Client: The target is a prophage antirepressor from Corynebacterium: MKMELFSFHQHEIRVIVDEEGEPRWVAKDVAAALGYKNVAEAIKRHCRGVAKHDPIQDRLGRTQKVRVITESDLYRLIVGSELETAQEFERLVFEEILPLIRRHGAYMTLETIEKTLTNPDFIIQLATSLKQEQE

The starting design is a 91-residue minibinder: ELEKLEKEFAEAKKRFEKAKAAKDKKEYRSILREVKAQRMETMAEAYKAYKELGTASPGDIAKLSSKYKQLISLLGKQGKVQLEAAKLENQ

Predicted complex (target, then binder):
């Protein structure tokens, strides 16, 4: 598992990526970035998944356990917020965070996704580069 | 799934424009609930397309990338209606 750190305004979002490339979102970071005042209450109210905690290591090698949520509960937190910043966070997730996570496994960035949507030949070049990286 | 979600949103947006003209606050609440549900489905479909891109063959990448972009665009449109409906309900 790897931890990725993303900035959103004055908040930092920790995303834990497993070996399958699946993100798990640190619940406290997401709820704070979405503007929920009581993070624990927001998670309890909006999230339906069983409480899960992932071990993470900080830069000093210390192990911490943090509550994580899956994409379904992430969506519930996003949709449950009525702040405009929640929709900015939504764009960060789908246009930047997810493409960047794919980059660590598939060499794709937000810029690459945009070029892929507008230039089919670029898609072929990207796939070729991915195959070379796996060898 | 994208075509279905687009049709459902177009219908919800048409109802919203009619409700605004009639200043029907009860209808704002109904539309808000419906659009939130549509956004949940659209986000799930966008994530599904994102996952499929990670394992797609070269022949399928362009189609999946286009689908992903369209789902994100739809999310933005749904979000604007959600925000406006919530504001009008609270007036």
């Amino acid at each position: 598992m790897k931890m990725e750190l993303f900035s959103f305004h004055q908040h930092e979002i920790r995303v834990i990526v497993d070996e399958e490339g699946e993100p798990r979102w640190v619940a406290k970071d997401v709820a704070a970035a979405l503007g929920y005042k009581n993070v624990a209450e927001a998670i309890k109210r909006h999230c339906r998944g069983v409480a899960k905690h992932d071990p993470i290591q900080d830069r000093l090698g210390r192990t911490q356990k943090v509550r994580v949520i899956t994409e379904s509960d992430l969506y519930r937190l996003i949709v449950g917020s009525e702040l405009e910043t929640a929709q900015e966070f939504e764009r960060l997730v789908f246009e930047e965070i997810l493409p960047l996570i794919r980059r660590h496994g598939a060499y794709m960035t937000l810029e690459t996704i945009e070029k892929t949507l507008t230039n089919p030949d670029f898609i072929i070049q990207l796939a070729t580069s991915l195959k070379q990286e796996q060898e | 799934e994208l075509e279905k979600l687009e049709k459902e949103f177009a219908e919800a947006k048409k109802r919203f424009e009619k409700a605004k003209a009639a200043k029907d606050k009860k209808e704002y609440r109904s539309i808000l609930r419906e659009v939130k549900a549509q956004r949940m489905e659209t986000m799930a479909e966008a994530y599904k397309a994102y996952k499929e891109l990670g394992t797609a063959s070269p022949g399928d990448i362009a189609k999946l990338s286009s689908k992903y972009k369209q789902l994100i665009s739809l999310l933005g449109k749904q979000g604007k209606v959600q925000l406006e409906a919530a504001k009008l309900e609270n007036q």

Where does it sit?

Consultant: Its second and third helices lie across a mostly helical surface. The target offers a hydrophobic patch of Y75, I78, V79, F94 and L98, bordered by glutamates including E22, E71, E82, E84 and E90. All structures and binding effects here are inferred by computation, not observed.

Client: The first mutant is R39A/Y47V. On binder helix 2, R39 forms a salt bridge with target E90, while Y47 hydrogen-bonds to E22 and rests against P23, E71 and L98. What happens?

Consultant: Predicted binding is greatly reduced, with no reliable placement of the binder. Losing a charge pair and a large ring together probably removes too much. The starting design remains the template, the best so far, on which each mutant is built.

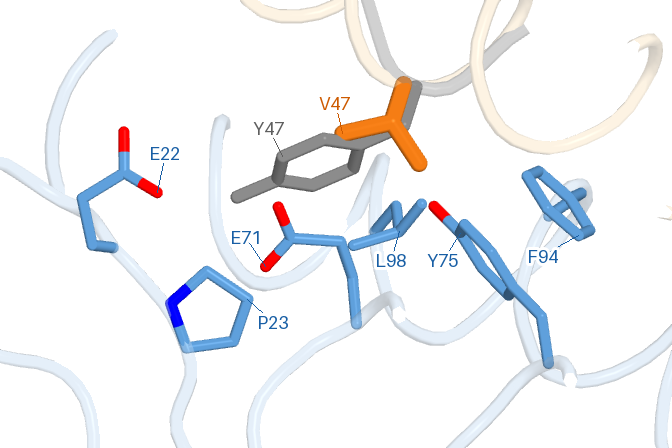
Y47V is overlaid on the template's pose near target E22, P23, E71 and L98, with the old side chain gray, the new one orange and target residues blue. Throughout, dashed lines are the polar contacts of just the one model drawn; some don't hold up in repeat predictions, and the text doesn't count them.

Client: What about M43K/L75V? Binder M43 touches target Y75, I78, V79, E90 and F94, and L75, on helix 3, meets E90 and F94.

Consultant: That pair is predicted to be strongly deleterious, and the complex becomes uncertain. Lysine may bury a charge in the hydrophobic patch, while valine may fall short of it.

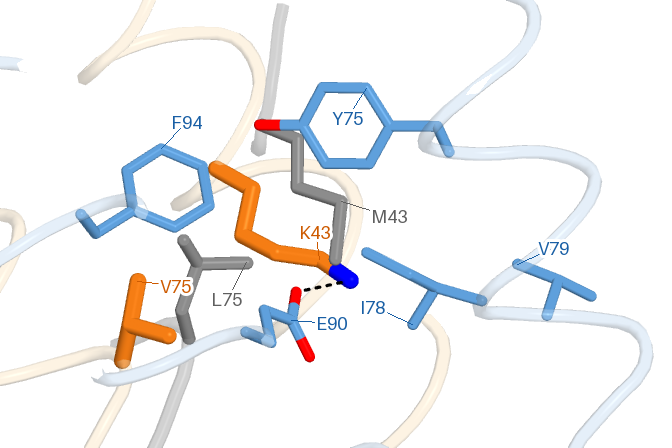
M43K/L75V is shown with target Y75, I78, V79, E90 and F94.

Client: And Y50F/G79T? Binder Y50 lies against target L98 and R102 and hydrogen-bonds to the L98 backbone. The backbone of binder G79 bonds to target Q87.

Consultant: It comes out far behind in the prediction. F50 touches target P23, L98 and R102 and gains a backbone bond to R102, but lacks the hydroxyl for bonding to L98. T79 touches Q87 without bonding, and binder M43 loses target V79. Either missing hydrogen bond could matter.

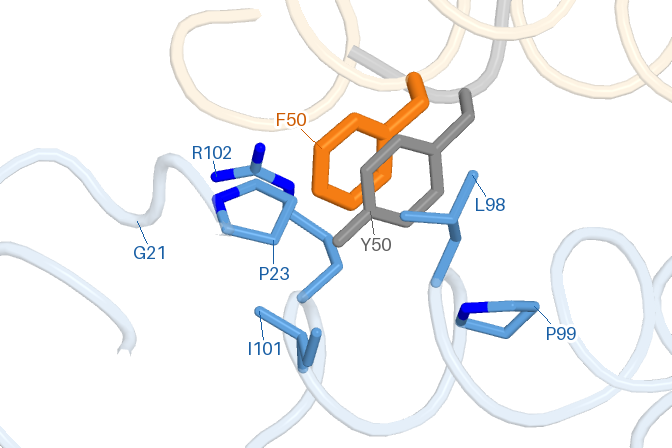
Y50F appears beside target P23, L98 and R102.

Client: R39M/L83G changes the arginine paired with target E90, plus a helix 3 leucine that contacts target E82, E84 and Q87. How does it fare?

Consultant: Predicted binding falls sharply, leaving no dependable arrangement to inspect. Methionine cannot form the salt bridge, and glycine both removes packing and tends to loosen helices, so both are suspects.

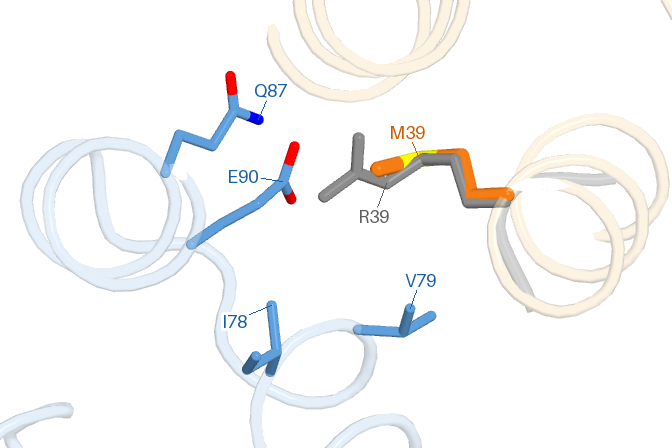
R39M is superimposed on the template's pose near target V79 and E90.

Client: Q82V/L83H replaces that leucine again, along with binder Q82, which hydrogen-bonds to the backbone of target V79. The result?

Consultant: This mutant is predicted to be deleterious. V82 touches target E82, while H83 bonds to the E82 backbone and contacts E84. Binder K36 and K80 gain contacts too, but apparently these do not repay the lost V79 bond and leucine packing.

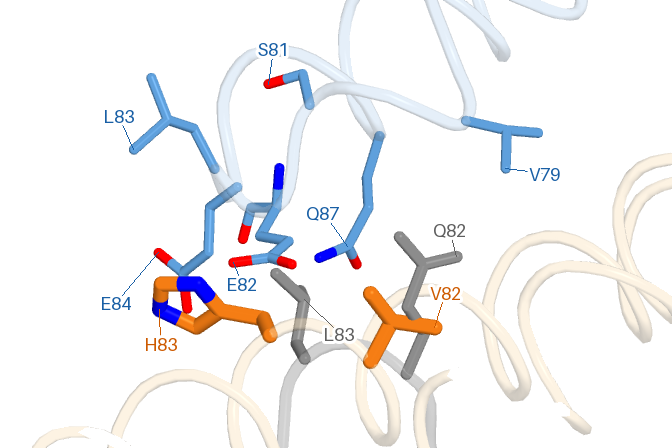
Q82V/L83H is drawn with target V79, E82, E84 and Q87.

Client: In Y68M/Q82I, the same glutamine changes with binder Y68, which leans on target F94 and hydrogen-bonds to its backbone. What follows?

Consultant: A large drop in predicted binding, and no trustworthy model of the complex. Neither new side chain can donate a hydrogen bond, so helix 3 probably loses two ties to the target's backbone.

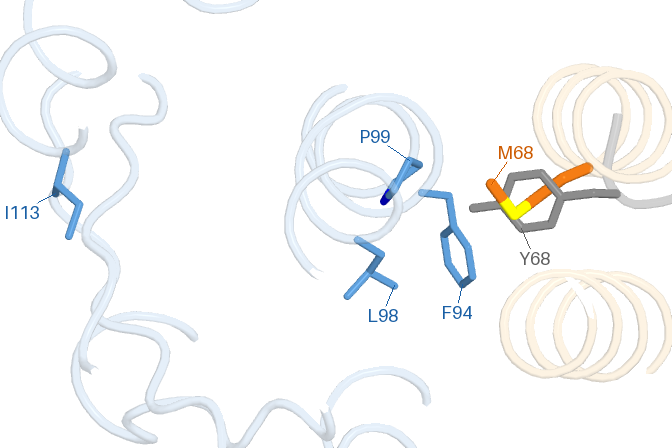
Y68M is shown near target F94, L98 and P99.

Client: How about M40R/L75M? Binder M40 sits against target Y75, R76 and V79, and binder L75 against E90 and F94.

Consultant: It comes out behind in the prediction. M75 keeps the leucine's partners, and binder R39 picks up target V79, but R40 retains only V79. Arginine may be unwelcome beside the target's positive R76, though its effect is not isolated.

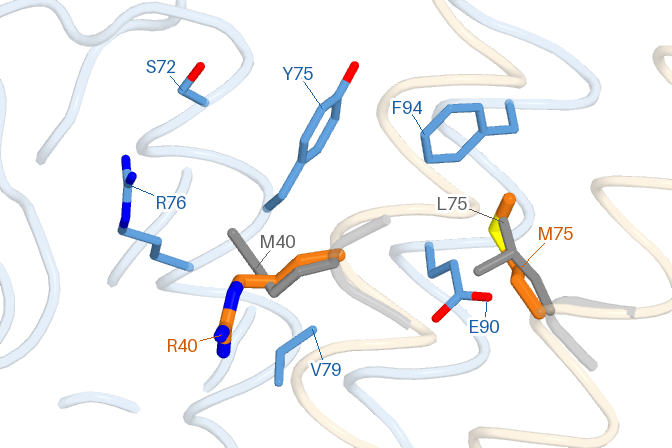
M40R/L75M appears with target Y75, R76, V79, E90 and F94.

Client: R39S/A46Q alters the partner of target E90 and a helix 2 alanine touching target F94. Where does that land?

Consultant: Far behind in the prediction, without a credible placement. Serine gives up the charge pair, and glutamine may be too large and polar beside F94.

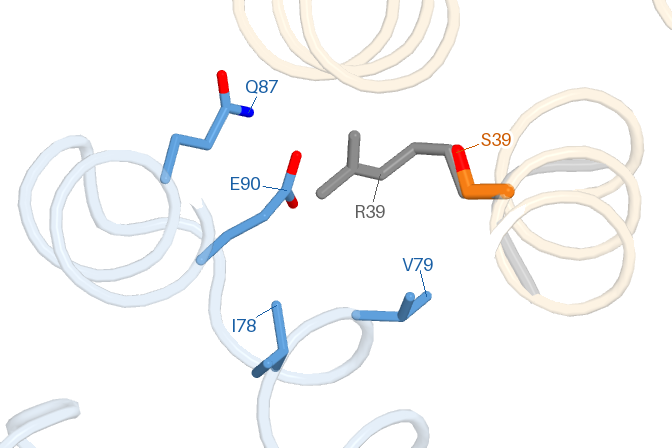
R39S is laid over the template's pose near target V79 and E90.

Client: Consider Y47L/K69S. Binder Y47 contacts target E22, P23, E71 and L98, whereas binder K69 only grazes L117 and T118.

Consultant: Predicted binding is much reduced. L47 touches target E71 and Y75, giving up P23, L98 and the E22 hydrogen bond, and S69 makes no lasting contact. The tyrosine seems the greater loss, since K69 touches so little.

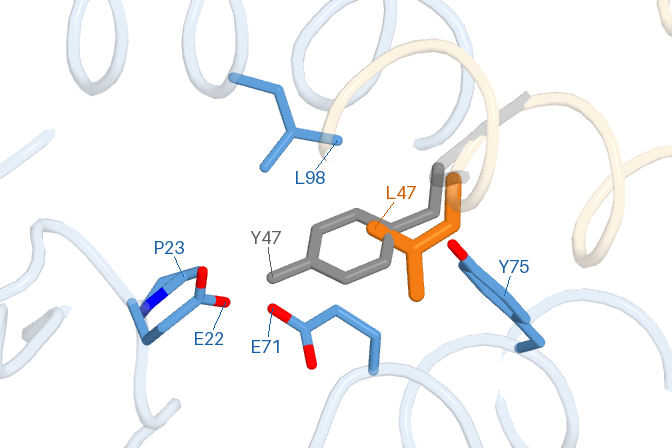
Y47L is drawn among target E22, P23, E71, Y75 and L98.

Client: What does M43Y/I72H do? Binder M43 sits in the hydrophobic patch, and I72, on helix 3, touches target F94 and E95.

Consultant: It is predicted to be highly deleterious, and the binder shifts. Y43 contacts target E71, Y75 and F94, bonding to E71, while H72 contacts R91, F94 and E95, bonding to E95. These contacts do not explain the decline, though burying polar groups may cost more than the bonds return.

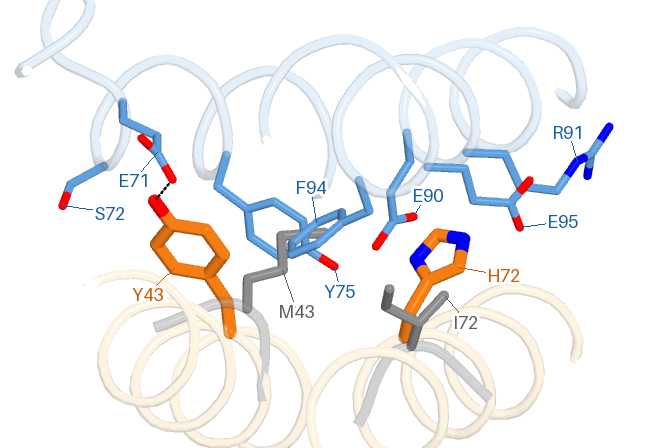
M43Y/I72H is shown with target E71, Y75, R91, F94 and E95.

Client: And K36E/L83V? Binder K36 touches target V79 and forms a salt bridge with E82, while binder L83 meets E82, E84 and Q87.

Consultant: Predicted binding is reduced. E36 still touches V79 but puts a negative charge near target E82, and V83 reaches only E84. Repulsion and thinner packing are both plausible causes.

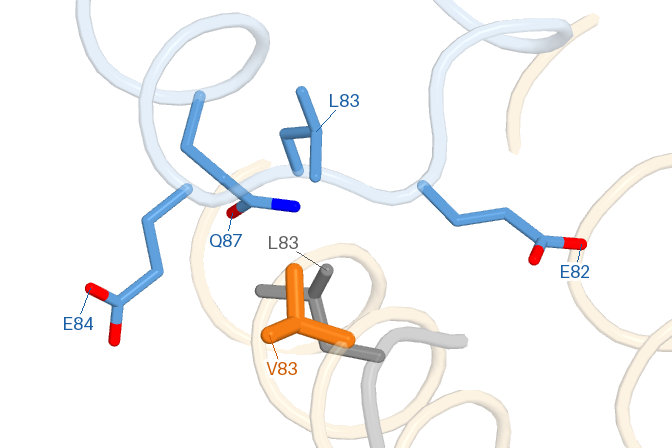
Binder L83V appears beside target E82, E84 and Q87.

Client: A85V/E89K changes two helix 3 residues, neither in regular contact with the target. Any effect?

Consultant: Predicted binding is improved, and this mutant becomes the template. V85 stays off the target and K89 only brushes target E82, but binder N90 gains a hydrogen bond to E82. Reversing a negative charge near this acidic loop may help, although valine could also contribute.

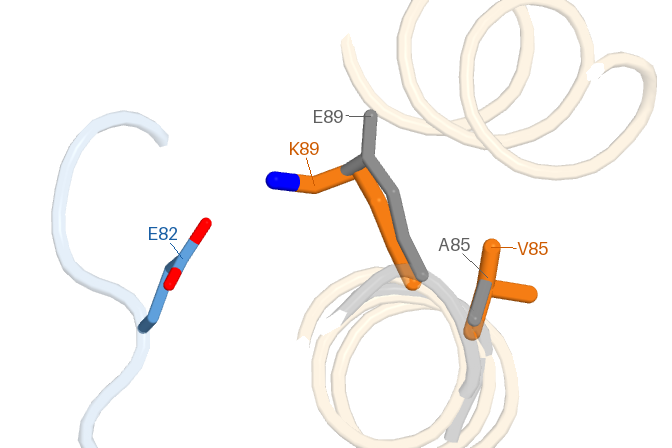
A85V/E89K is shown with target E82.

Client: On that template, what about L53F/Q82K? Binder L53 rests on target R102, and Q82 bonds to the target's V79 backbone.

Consultant: The prediction puts it behind. K82 bonds to the backbones of target I78, V79 and S81, but F53 scarcely reaches R102, and binder L83 loses target Q87. Lost packing, or the cost of stripping water from lysine, may outweigh the new bonds.

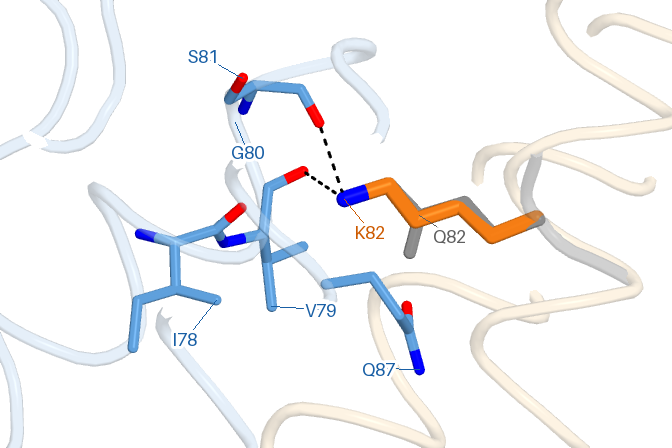
Q82K is drawn beside target I78, V79 and S81.

Client: R39M/K89R swaps the arginine at target E90 and the lysine skimming target E82. How does it compare?

Consultant: It is predicted to be severely deleterious, with no convincing bound arrangement. K89R preserves its charge, so suspicion falls on the lost salt bridge. Every mutant so far lacking R39 behaves this way, though each carries a second mutation.

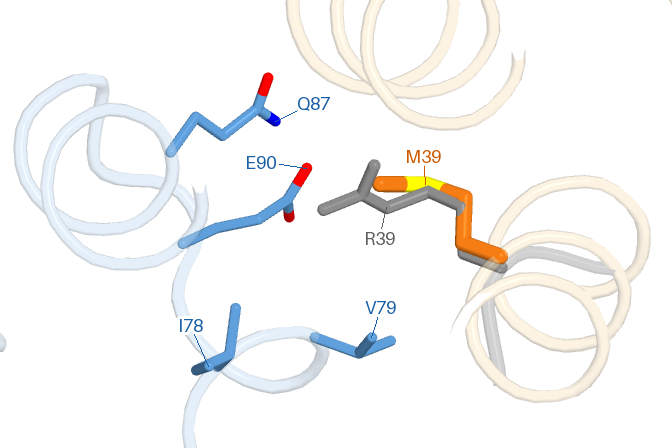
R39M is overlaid on the template's pose beside target I78, V79, Q87 and E90.

Client: What of S30K/M43F? Binder S30 has no stable target contact, and M43 lies against target Y75, I78, V79, E90 and F94.

Consultant: It comes out ahead in the prediction and becomes the template. F43 contacts target E71, S72, Y75 and F94, while K30 stays clear. Target Y75 also gains a hydrogen bond from binder R39 and packing from binder L75, although binder M40 loses V79 and I72 loses E95. A nonpolar ring probably suits this patch better than lysine's charge or tyrosine's hydroxyl, but the accompanying mutations blur that comparison.

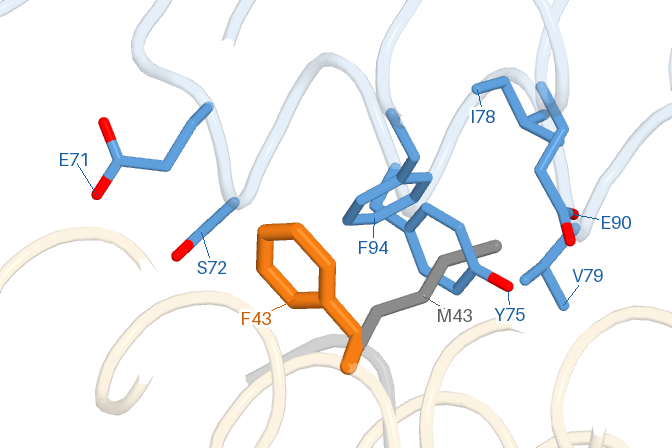
M43F appears among target E71, S72, Y75 and F94.

Client: Then Y50W/G76A? Binder Y50 contacts target L98 and R102, and G76, on helix 3, just grazes E90.

Consultant: Predicted binding is essentially unchanged, so the template stays. W50 hydrogen-bonds to the L98 backbone and touches target P23, L98, I101 and R102, while A76 remains marginal. Unlike phenylalanine, tryptophan has a side-chain donor, which may be why it is tolerated.

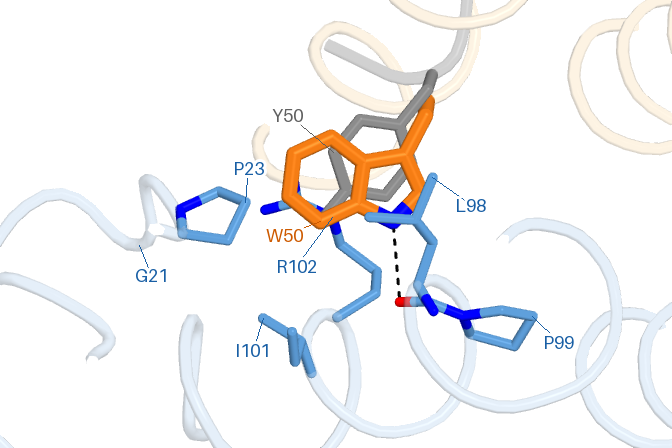
Y50W is shown with target P23, L98, I101 and R102.

Client: How does K69H/L75N fare? Binder K69 now has no consistent contact, and binder L75 lies against target Y75 and F94.

Consultant: Predicted binding drops steeply, and the binder's position is unresolved. The likelier cause is asparagine, a polar group where leucine covers two aromatic rings.

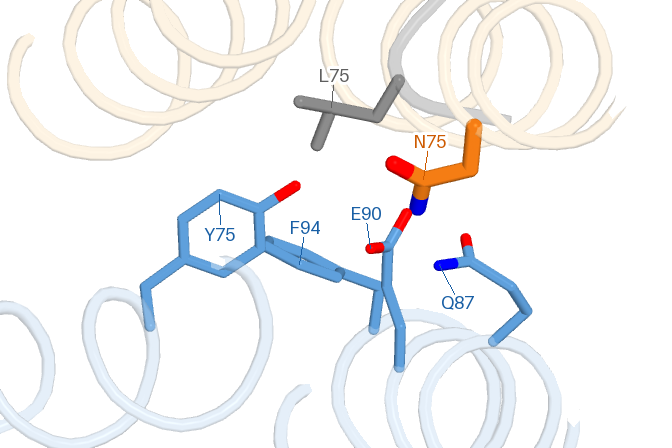
L75N is superimposed on the template's pose near target Y75 and F94.

Client: And Y68V/K69R? It changes that same lysine and the tyrosine that touches target F94 and bonds to its backbone.

Consultant: It falls far behind in the prediction. Neither new residue keeps hold of the target, the binder shifts, and its F43 loses target S72, despite some new packing by M40 and Y50. Together with the Y68M mutant, this suggests that Y68 helps position helix 3.

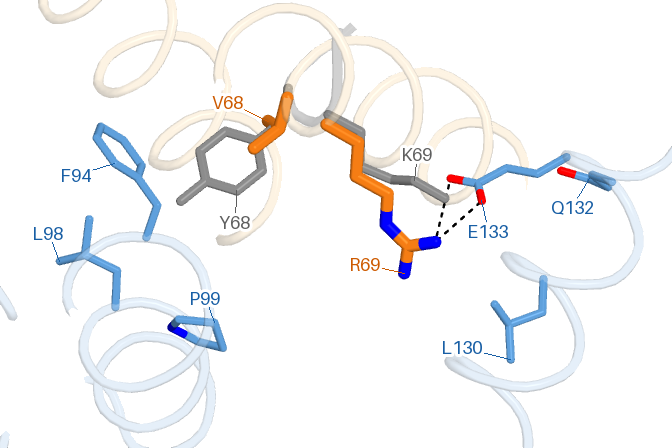
Y68V/K69R is drawn with target F94, L98 and P99.

Client: Which design is best overall?

Consultant: The one carrying S30K/M43F/A85V/E89K, whose interface is confidently modelled and whose predicted binding is greatly improved over the start: ELEKLEKEFAEAKKRFEKAKAAKDKKEYRKILREVKAQRMETFAEAYKAYKELGTASPGDIAKLSSKYKQLISLLGKQGKVQLEVAKLKNQ

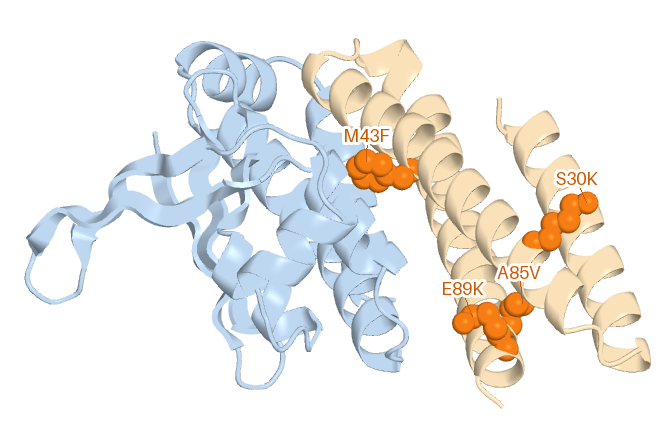
The final complex shows the target in pale blue and the binder in pale orange, with the S30K/M43F/A85V/E89K side chains as orange spheres.

Client: So what does this target want from a binder?

Consultant: The predictions favor a nonpolar center, with binder M40, F43, I72 and L75 covering the surface around target Y75 and F94. Around it they favor hydrogen-bond donors: Y47 for target E22, tyrosine or tryptophan at 50 for the L98 backbone, Y68 for the F94 backbone and Q82 for the V79 backbone. At the acidic border, they favor binder R39 against target E90, leucine at 83, and lysines at 36 and 89 toward target E82.

They disfavor charged or polar residues in the center, smaller replacements for binder Y47 and Y68, removal of R39, and negative charge near target E82. Because the mutations all come in pairs, each single-position preference remains an inference.